User: The target is the bacterial ribonuclease VapC: MYLLDTNVVSDVERRLPKPTAWLASVDPASVNLSVITLGEIERGIVELRKVDSGKATRLDLWLRELRRDNADRILAITEEVALVWGRITAGRTRGSADTLIAATALVHDLILVTRNVADFEGTGVTVLNPWEI

The starting minibinder is: LEELKRELKEEFDEFSEAFRERVREYAERYGPEAAAGVAYLAWALQRRMRRAFDEFMDELDEL

This is the structural model for those sequences.
């Protein structure tokens, strides 16, 4: 079972070959998303609207379709996730969106799919880089 | 009803795997760059098929 980080979702939206081929090769029911990823994409859409409102509108429609098609596999930040997040960020720079996604993967025993493997060192999360398979 | 649901789920899962296998074969033959568009569309279709199938199964539970 997998959890996608935000950059992988964006890479697939852009149809980049390797992450898209990997995602096409796995059962959609095995793929989860974090509410944090939805928030990060929404933030990017809001910023993009200032520069290219047409593209921002297309991405907004794409995000709505993604949410609809994956509604039962969008994982919330629960109390348990928040506690794990506190543990993995203790004694370090304050946590970021990346560490909340890592905590979600740990709670649900998911493989985190990311190209930025180094960003998750020391968290204990299992990672897979679709660019390197 | 439960046996029907189980049988239909098995058929759907088998079809879905065969579908992914065919797309994988295409990407292996022509490379991921040439297959990127097909792979994206295949992924998008599989999402929609999974969602539609799950809705059907939920509707069966309401009978």
């Amino acid at each position: 079972m997998y959890l996608l980080d935000t950059n992988v979702v964006s890479d697939v939206e852009r149809r980049l070959p390797k992450p898209t081929a990997w995602l096409a090769s796995v059962d959609p029911a095995s793929v989860n998303l974090s509410v944090i990823t939805l928030g990060e994409i929404e933030r990017g859409i809001v910023e993009l609207r200032k520069v290219d409102s047409g593209k921002a509108t297309r991405l907004d429609l794409w995000l709505r379709e993604l949410r609809r098609d994956n509604a039962d596999r969008i994982l919330a930040i629960t109390e348990e996730v928040a506690l794990v997040w506190g543990r993995i960020t203790a004694g370090r720079t304050r946590g970021s969106a990346d560490t909340l996604i890592a905590a979600t993967a740990l709670v649900h025993d998911l493989i985190l799919v990311t190209r930025n493997v180094a960003d998750f060192e020391g968290t204990g999360v299992t990672v897979l880089n679709p660019w390197e398979i | 009803l439960e046996e029907l649901k189980r049988e239909l789920k098995e058929e759907f899962d088998e079809f879905s795997e065969a579908f992914r296998e065919r797309v994988r074969e295409y990407a292996e033959r022509y490379g991921p760059e040439a297959a990127a568009g097909v792979a994206y569309l295949a992924w998008a279709l599989q999402r929609r098929m999974r969602r539609a199938f799950d809705e059907f199964m939920d509707e069966l539970d309401e009978l």

Where does it sit on the target?

Reply: Its second helix lies across a largely nonpolar patch that includes target V12, P17, T20, L23, A24 and P28. Alongside is a mostly acidic stretch with target E65, D69 and D72. The binder's first helix adds a contact around target V26 and D27. All structures and outcomes here are model predictions, untested by experiment.

Each variant is compared with the reference, meaning the best design so far. Mutations are always in the binder, and I label target residues as such.

User: What does G37E do?

Reply: G37, in the second helix, has no stable contact with the target. The variant is about level by the score, so the reference stays. E37 forms a salt bridge with target R15, but exposed ion pairs often add little, since water already solvates both charges.

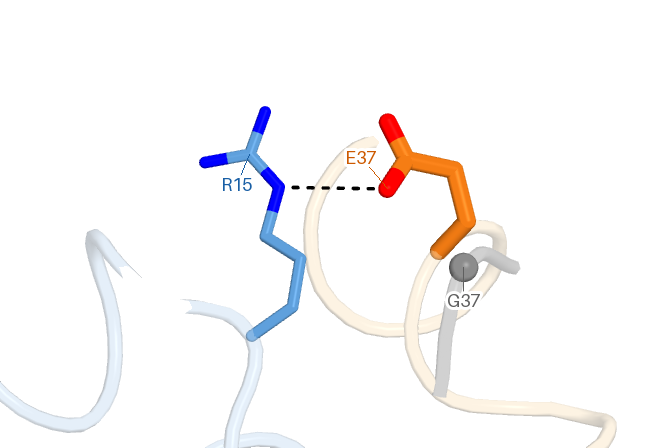
G37E beside target R15, with the old residue in gray, the new side chain in orange and the target in blue. The close-ups each come from a single predicted structure, whose polar contacts are dashed; the text goes by what most predictions agree on, which may be fewer bonds.

User: And A36V/W43I?

Reply: Both lie in the second helix, A36 against target P17 and W43 against target V12, L23, A24 and L66. The pair is predicted to improve binding and becomes the reference.

V36 reaches target R15 and T20 as well as P17, while I43 keeps target L23 and A24. The hydrogen bond from Y40 to target W62 and the salt bridge from R47 to target D69 disappear, as does a close approach between acidic D54 and target D72. Compact branched side chains may seat the helix better, though neither mutation can take the credit alone.

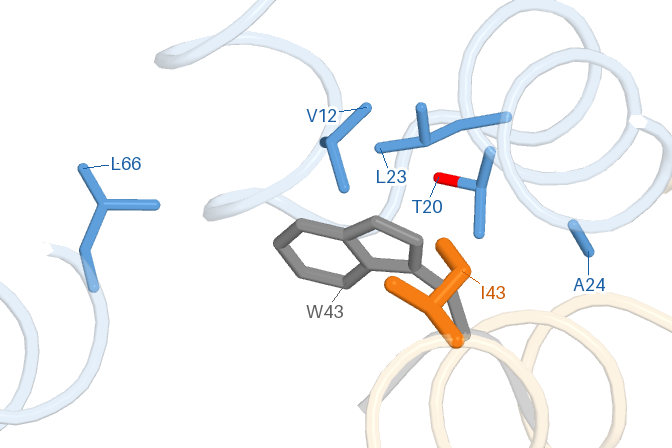
W43I with target V12, T20, L23, A24 and L66.

User: How does R20H/Y40F fare?

Reply: R20, in the first helix, rests on target V26 and D27, and Y40 on target V12, R15 and T20. This is a large predicted loss. The binder can no longer be placed reliably, so there are no new contacts to interpret. Either the long arginine or the tyrosine hydroxyl could matter.

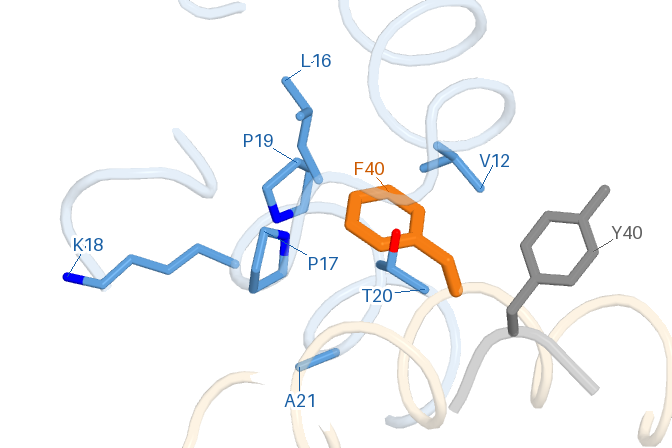
Y40F overlaid on the reference pose, near target V12, P17 and T20.

User: What about E33M/V36H?

Reply: E33 touches target P17, and V36 fits against target R15, P17 and T20. The variant is far inferior by the score, and its position is uncertain. Histidine may be too bulky or polar for valine's niche, but E33M could contribute.

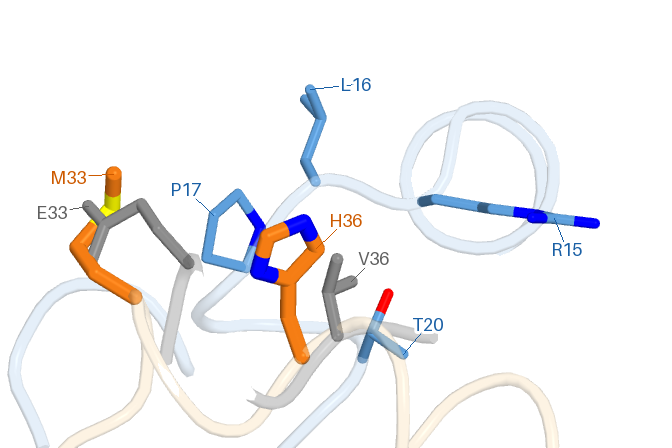
V36H and E33M with target R15, L16, P17 and T20.

User: And E33R/I43Q?

Reply: E33 lies on target P17, and I43 covers target L23 and A24. The pair is predicted to impair binding severely, leaving no dependable arrangement. A polar amide plausibly suits that nonpolar surface poorly, although the charge reversal at 33 is another candidate.

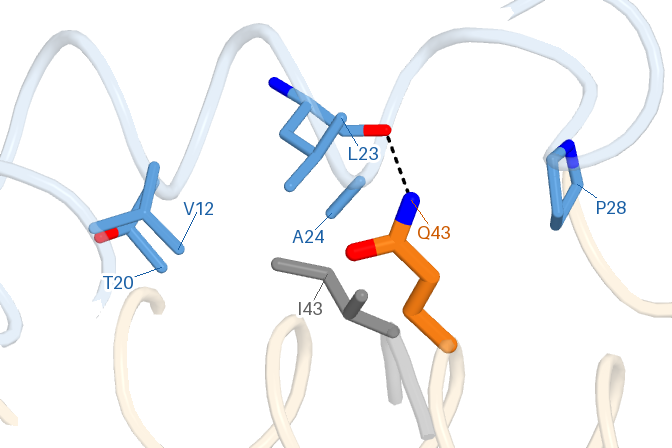
I43Q among target V12, T20, L23, A24 and P28.

User: What happens with V36E/A39E?

Reply: V36 meets target R15, P17 and T20, and A39, a helical turn along, also meets target T20. The predicted loss is large, and the complex is poorly defined. Pressing carboxylates into this snug region probably costs both room and hydration.

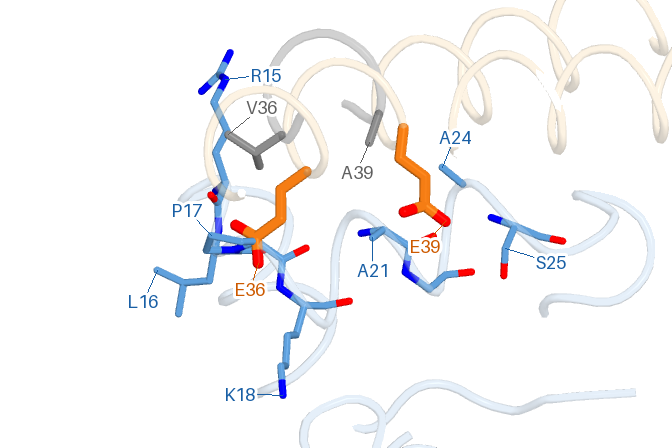
V36E/A39E laid onto the reference pose, near target R15, P17, A21 and A24.

User: Does R50Q change anything?

Reply: R50, farther along the second helix, has no consistent partner. Predicted binding is essentially unchanged, and the mutation is not kept. Q50 touches target A29 and R51 is no longer close to the like-charged target R68, with no evident benefit.

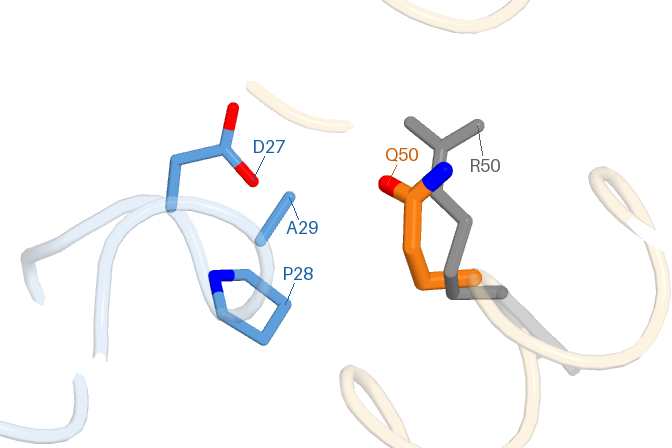
R50Q with target D27, P28 and A29.

User: How about E33K/I43L?

Reply: E33 contacts target P17, while I43 contacts target L23 and A24. By the score, the variant is far inferior, with no reliable placement. Leucine is as nonpolar as isoleucine, so the cause may be its different branching, the positive charge at 33, or both.

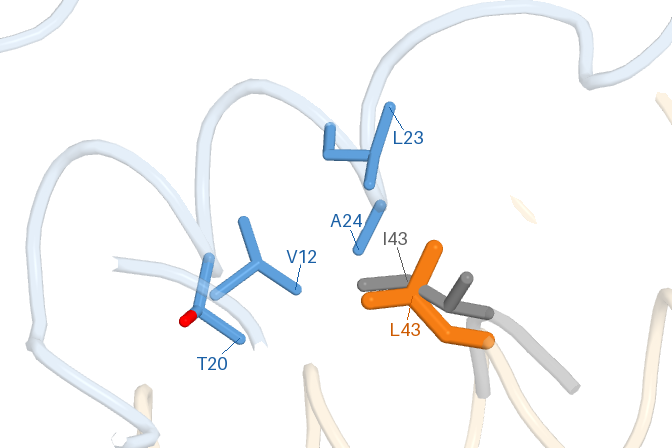
I43L with target V12, T20, L23 and A24.

User: What does Q46A/R47V give?

Reply: Q46 hydrogen-bonds to the backbone of target A24 and touches target P28. R47 lies against target P28 and D69, near the like charge of target R73. The result is a predicted loss.

A46 still touches target P28, and V47 target P28 and D69. R48 gains a salt bridge to target D69, and R51 a hydrogen bond to the backbone of target R68. Losing glutamine's hydrogen bond may outweigh these additions, though its effect is not isolated.

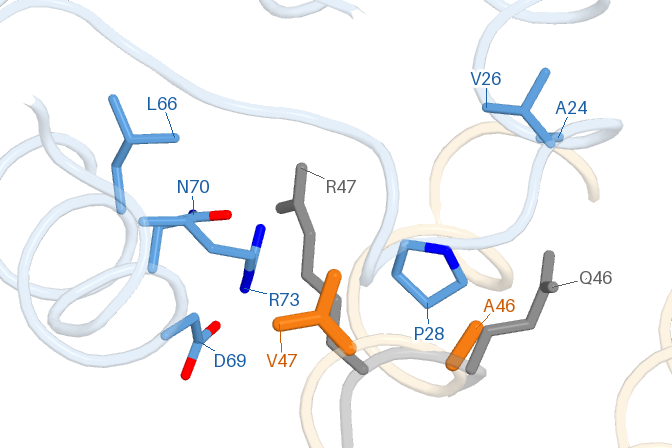
Q46A/R47V with target A24, P28, D69 and R73.

User: And R20E/R50E?

Reply: R20 leans on target V26 and D27, whereas R50 has no lasting contact. These charge reversals are predicted to impair binding greatly, and no clear binding geometry emerges. Repulsion from target D27 and the other acidic residues is a reasonable guess.

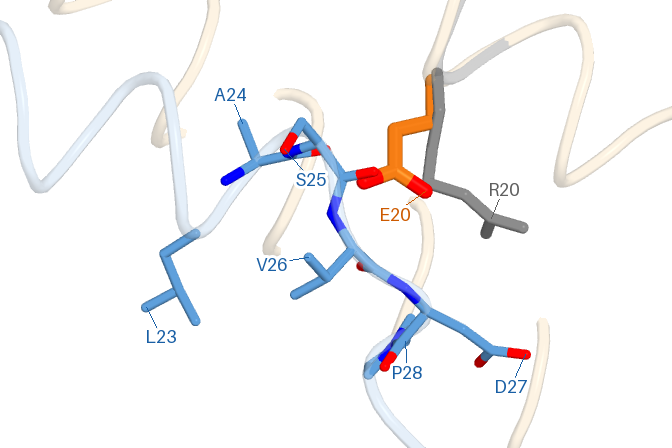
R20E superimposed on the reference pose, near target S25, V26 and D27.

User: What about R24Q/I43V?

Reply: R24, in the first helix, makes no regular contact, and I43 sits on target L23 and A24. The variant roughly ties with the reference, which stays. V43 holds the same partners and Q24 grazes target S25. Elsewhere, R51 meets target R68 and D54 nears the like-charged target D72. Valine branches at the beta carbon as isoleucine does, which may preserve the fit.

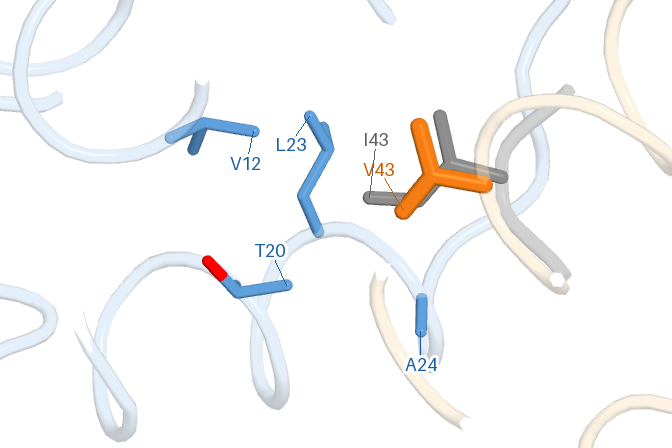
I43V with target V12, T20, L23 and A24.

User: How does I43F/Q46N compare?

Reply: I43 touches target L23 and A24, while Q46 bonds to the backbone of target A24 and touches target P28. The predicted loss is large, with no trustworthy placement. Asparagine may be too short for that hydrogen bond. Phenylalanine may also fit poorly, but size alone is a doubtful explanation, since the starting design accommodates tryptophan.

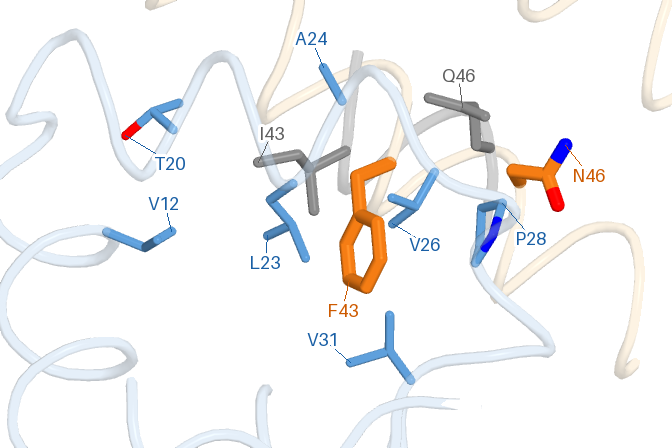
I43F/Q46N with target T20, L23, A24 and P28.

User: And Y40Q/Q46Y?

Reply: Y40 lies over target V12, R15 and T20, and Q46 links to the backbone of target A24 beside target P28. This variant is inferior by the score.

Q40 keeps target R15 and T20 and hydrogen-bonds to the backbone of target V12, while Y46 retains only target P28. R24 also reaches target S25, and P32 target K18. These additions apparently cannot make up for losing the ring at 40, the hydrogen bond at 46, or both.

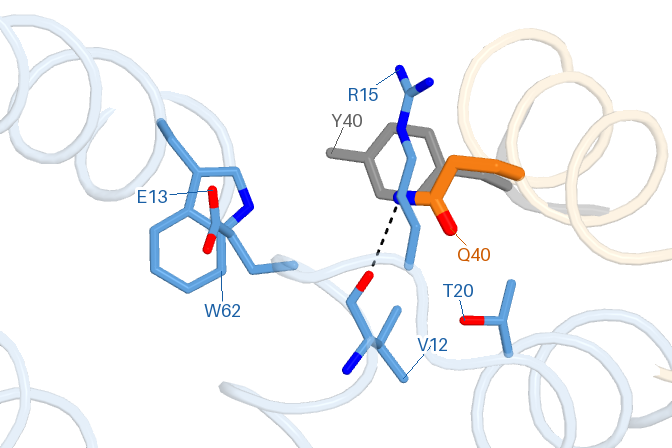
Y40Q with target V12, R15, T20 and W62.

User: What does E33S do?

Reply: E33 rests against target P17. There is no appreciable predicted gain or loss, so the reference stands. S33 only brushes that proline, which suggests the glutamate's contact is dispensable. The earlier losses involving 33 may therefore come from the partner mutations or from the particular replacements.

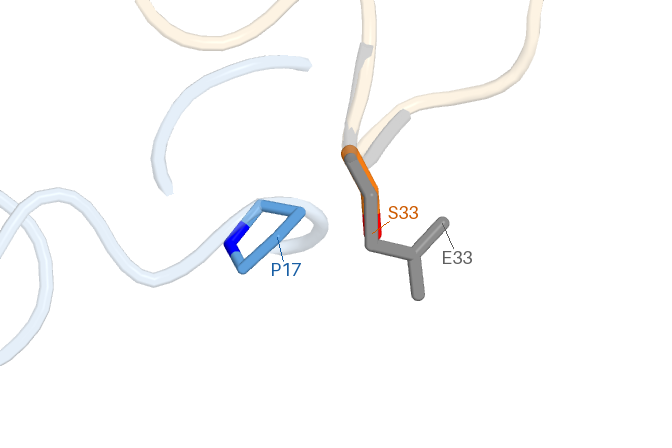
E33S beside target P17.

User: How about V36F/R51Y?

Reply: V36 nestles among target R15, P17 and T20. R51 forms a salt bridge with target D69, near the like-charged target R68. The pair is predicted to impair binding sharply, and the binder's position is unresolved. Crowding at 36 would fit the histidine and glutamate variants too, but removing the salt bridge could also matter.

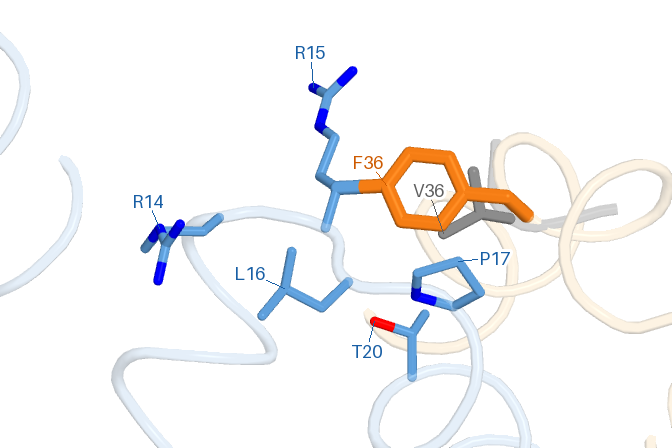
V36F with target R15, L16, P17 and T20.

User: And R47F?

Reply: R47 touches target P28 and D69, with its charge close to target R73. The variant is superior by the score and becomes the reference.

F47 settles against target L23, P28, V31 and N70. In addition, I43 reaches target T20, R51 touches target R68, and R24 hydrogen-bonds to the backbone of target S25. The ring probably fills a mostly nonpolar recess that arginine suits poorly and valine is too short to fill. Relief of charge repulsion may help as well.

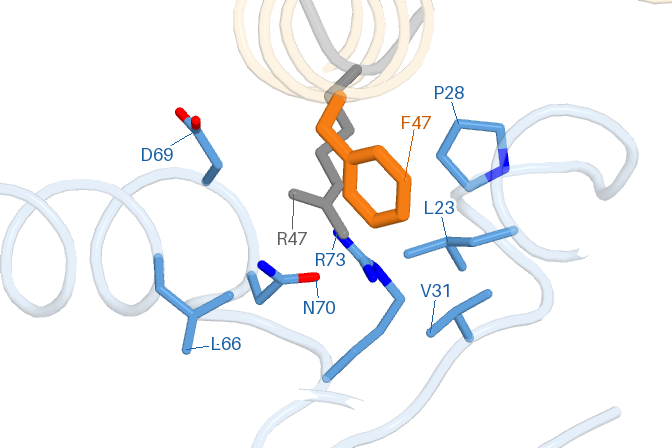
R47F with target L23, P28, V31, N70 and R73.

User: What happens with A39G/R48Y?

Reply: A39 touches target T20, and R48 pairs with target E65. A large predicted loss follows, without a well-defined complex. Glycine removes a contacting methyl group and tends to loosen helices, while tyrosine cannot form the salt bridge. Either could be responsible.

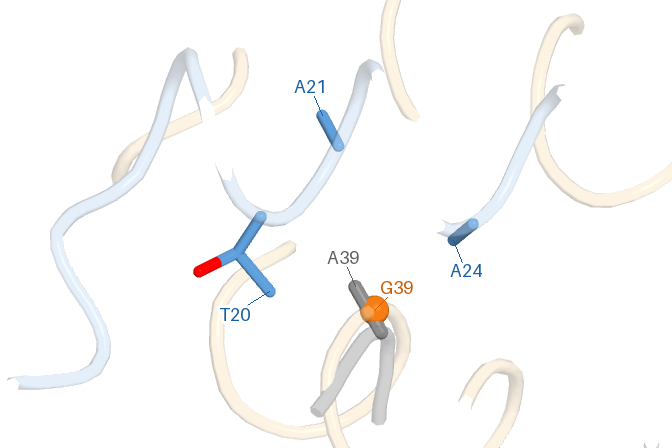
A39G with target T20, A21 and A24.

User: What about A44R/D58R?

Reply: Both are in the second helix, and neither has a stable target contact. The variant is far superior by the score and is the new reference.

R44 forms a salt bridge with target E65, and R58 another with target D72. R50 now touches target P28, while R24 loses its hydrogen bond to target S25. The long, positive side chains likely complement the acidic stretch, and removing the aspartate makes the binder less negative nearby. Their separate shares are unknown.

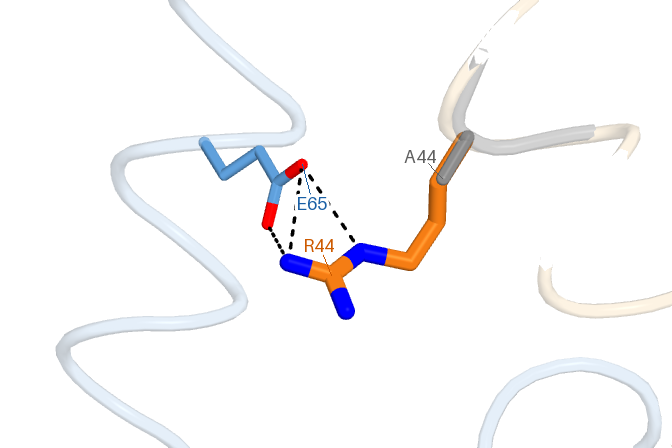
A44R beside target E65.

User: And G37E/R50Q?

Reply: G37 still lacks a partner, and R50 rests on target P28. Predicted binding stays about the same, so neither mutation is kept. E37 pairs with target R15, Q50 touches target P28 and A29, and R51 loses its contact with the like-charged target R68. As when each is tried alone, new contacts bring no clear advantage.

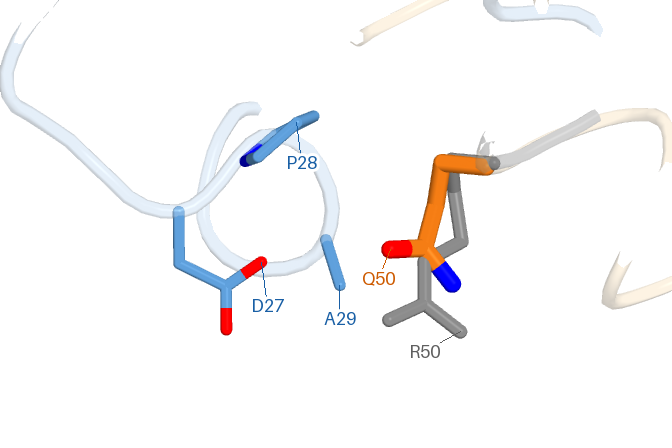
R50Q with target D27, P28 and A29.

User: Which design is best overall?

Reply: The one carrying A36V/W43I/A44R/R47F/D58R, which shows a large predicted gain over the start and has a confidently modelled interface: LEELKRELKEEFDEFSEAFRERVREYAERYGPEAAVGVAYLAIRLQFRMRRAFDEFMRELDEL

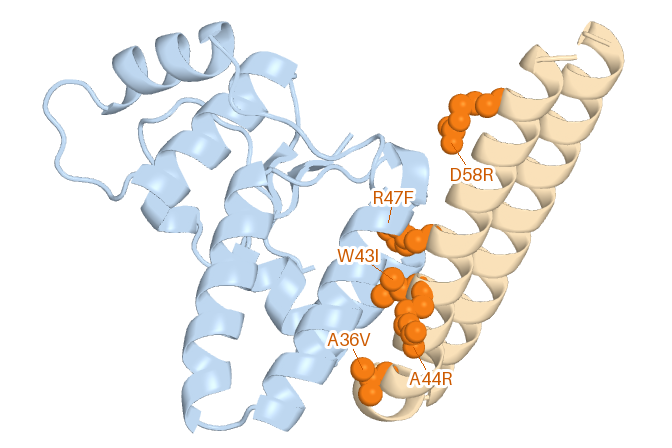
The whole final complex, with the target in pale blue, the binder in pale orange and side chains that differ from the start as orange spheres.

User: What does this target want from a binder?

Reply: The predictions favor a helix with a close-fitting nonpolar face. That means small side chains at 36 and 39 against target P17 and T20, isoleucine or valine at 43 over target L23 and A24, and phenylalanine at 47 reaching target L23, P28 and V31. They also favor keeping Y40 by target V12 and R15, Q46 bonded to the backbone of target A24, and R20 by target D27. Along the acidic edge they prefer arginines, at 44 and 48 for target E65, 51 for target D69 and 58 for target D72.

Positions 33, 37 and 50 tolerate the single mutations tried, with no predicted benefit. The predictions argue against bulky or charged residues at 36, glycine or glutamate at 39, glutamine, leucine or phenylalanine at 43, replacing Q46, and acidic residues at 20 and 50. These warnings all come from paired mutations, so each is less certain for its position alone.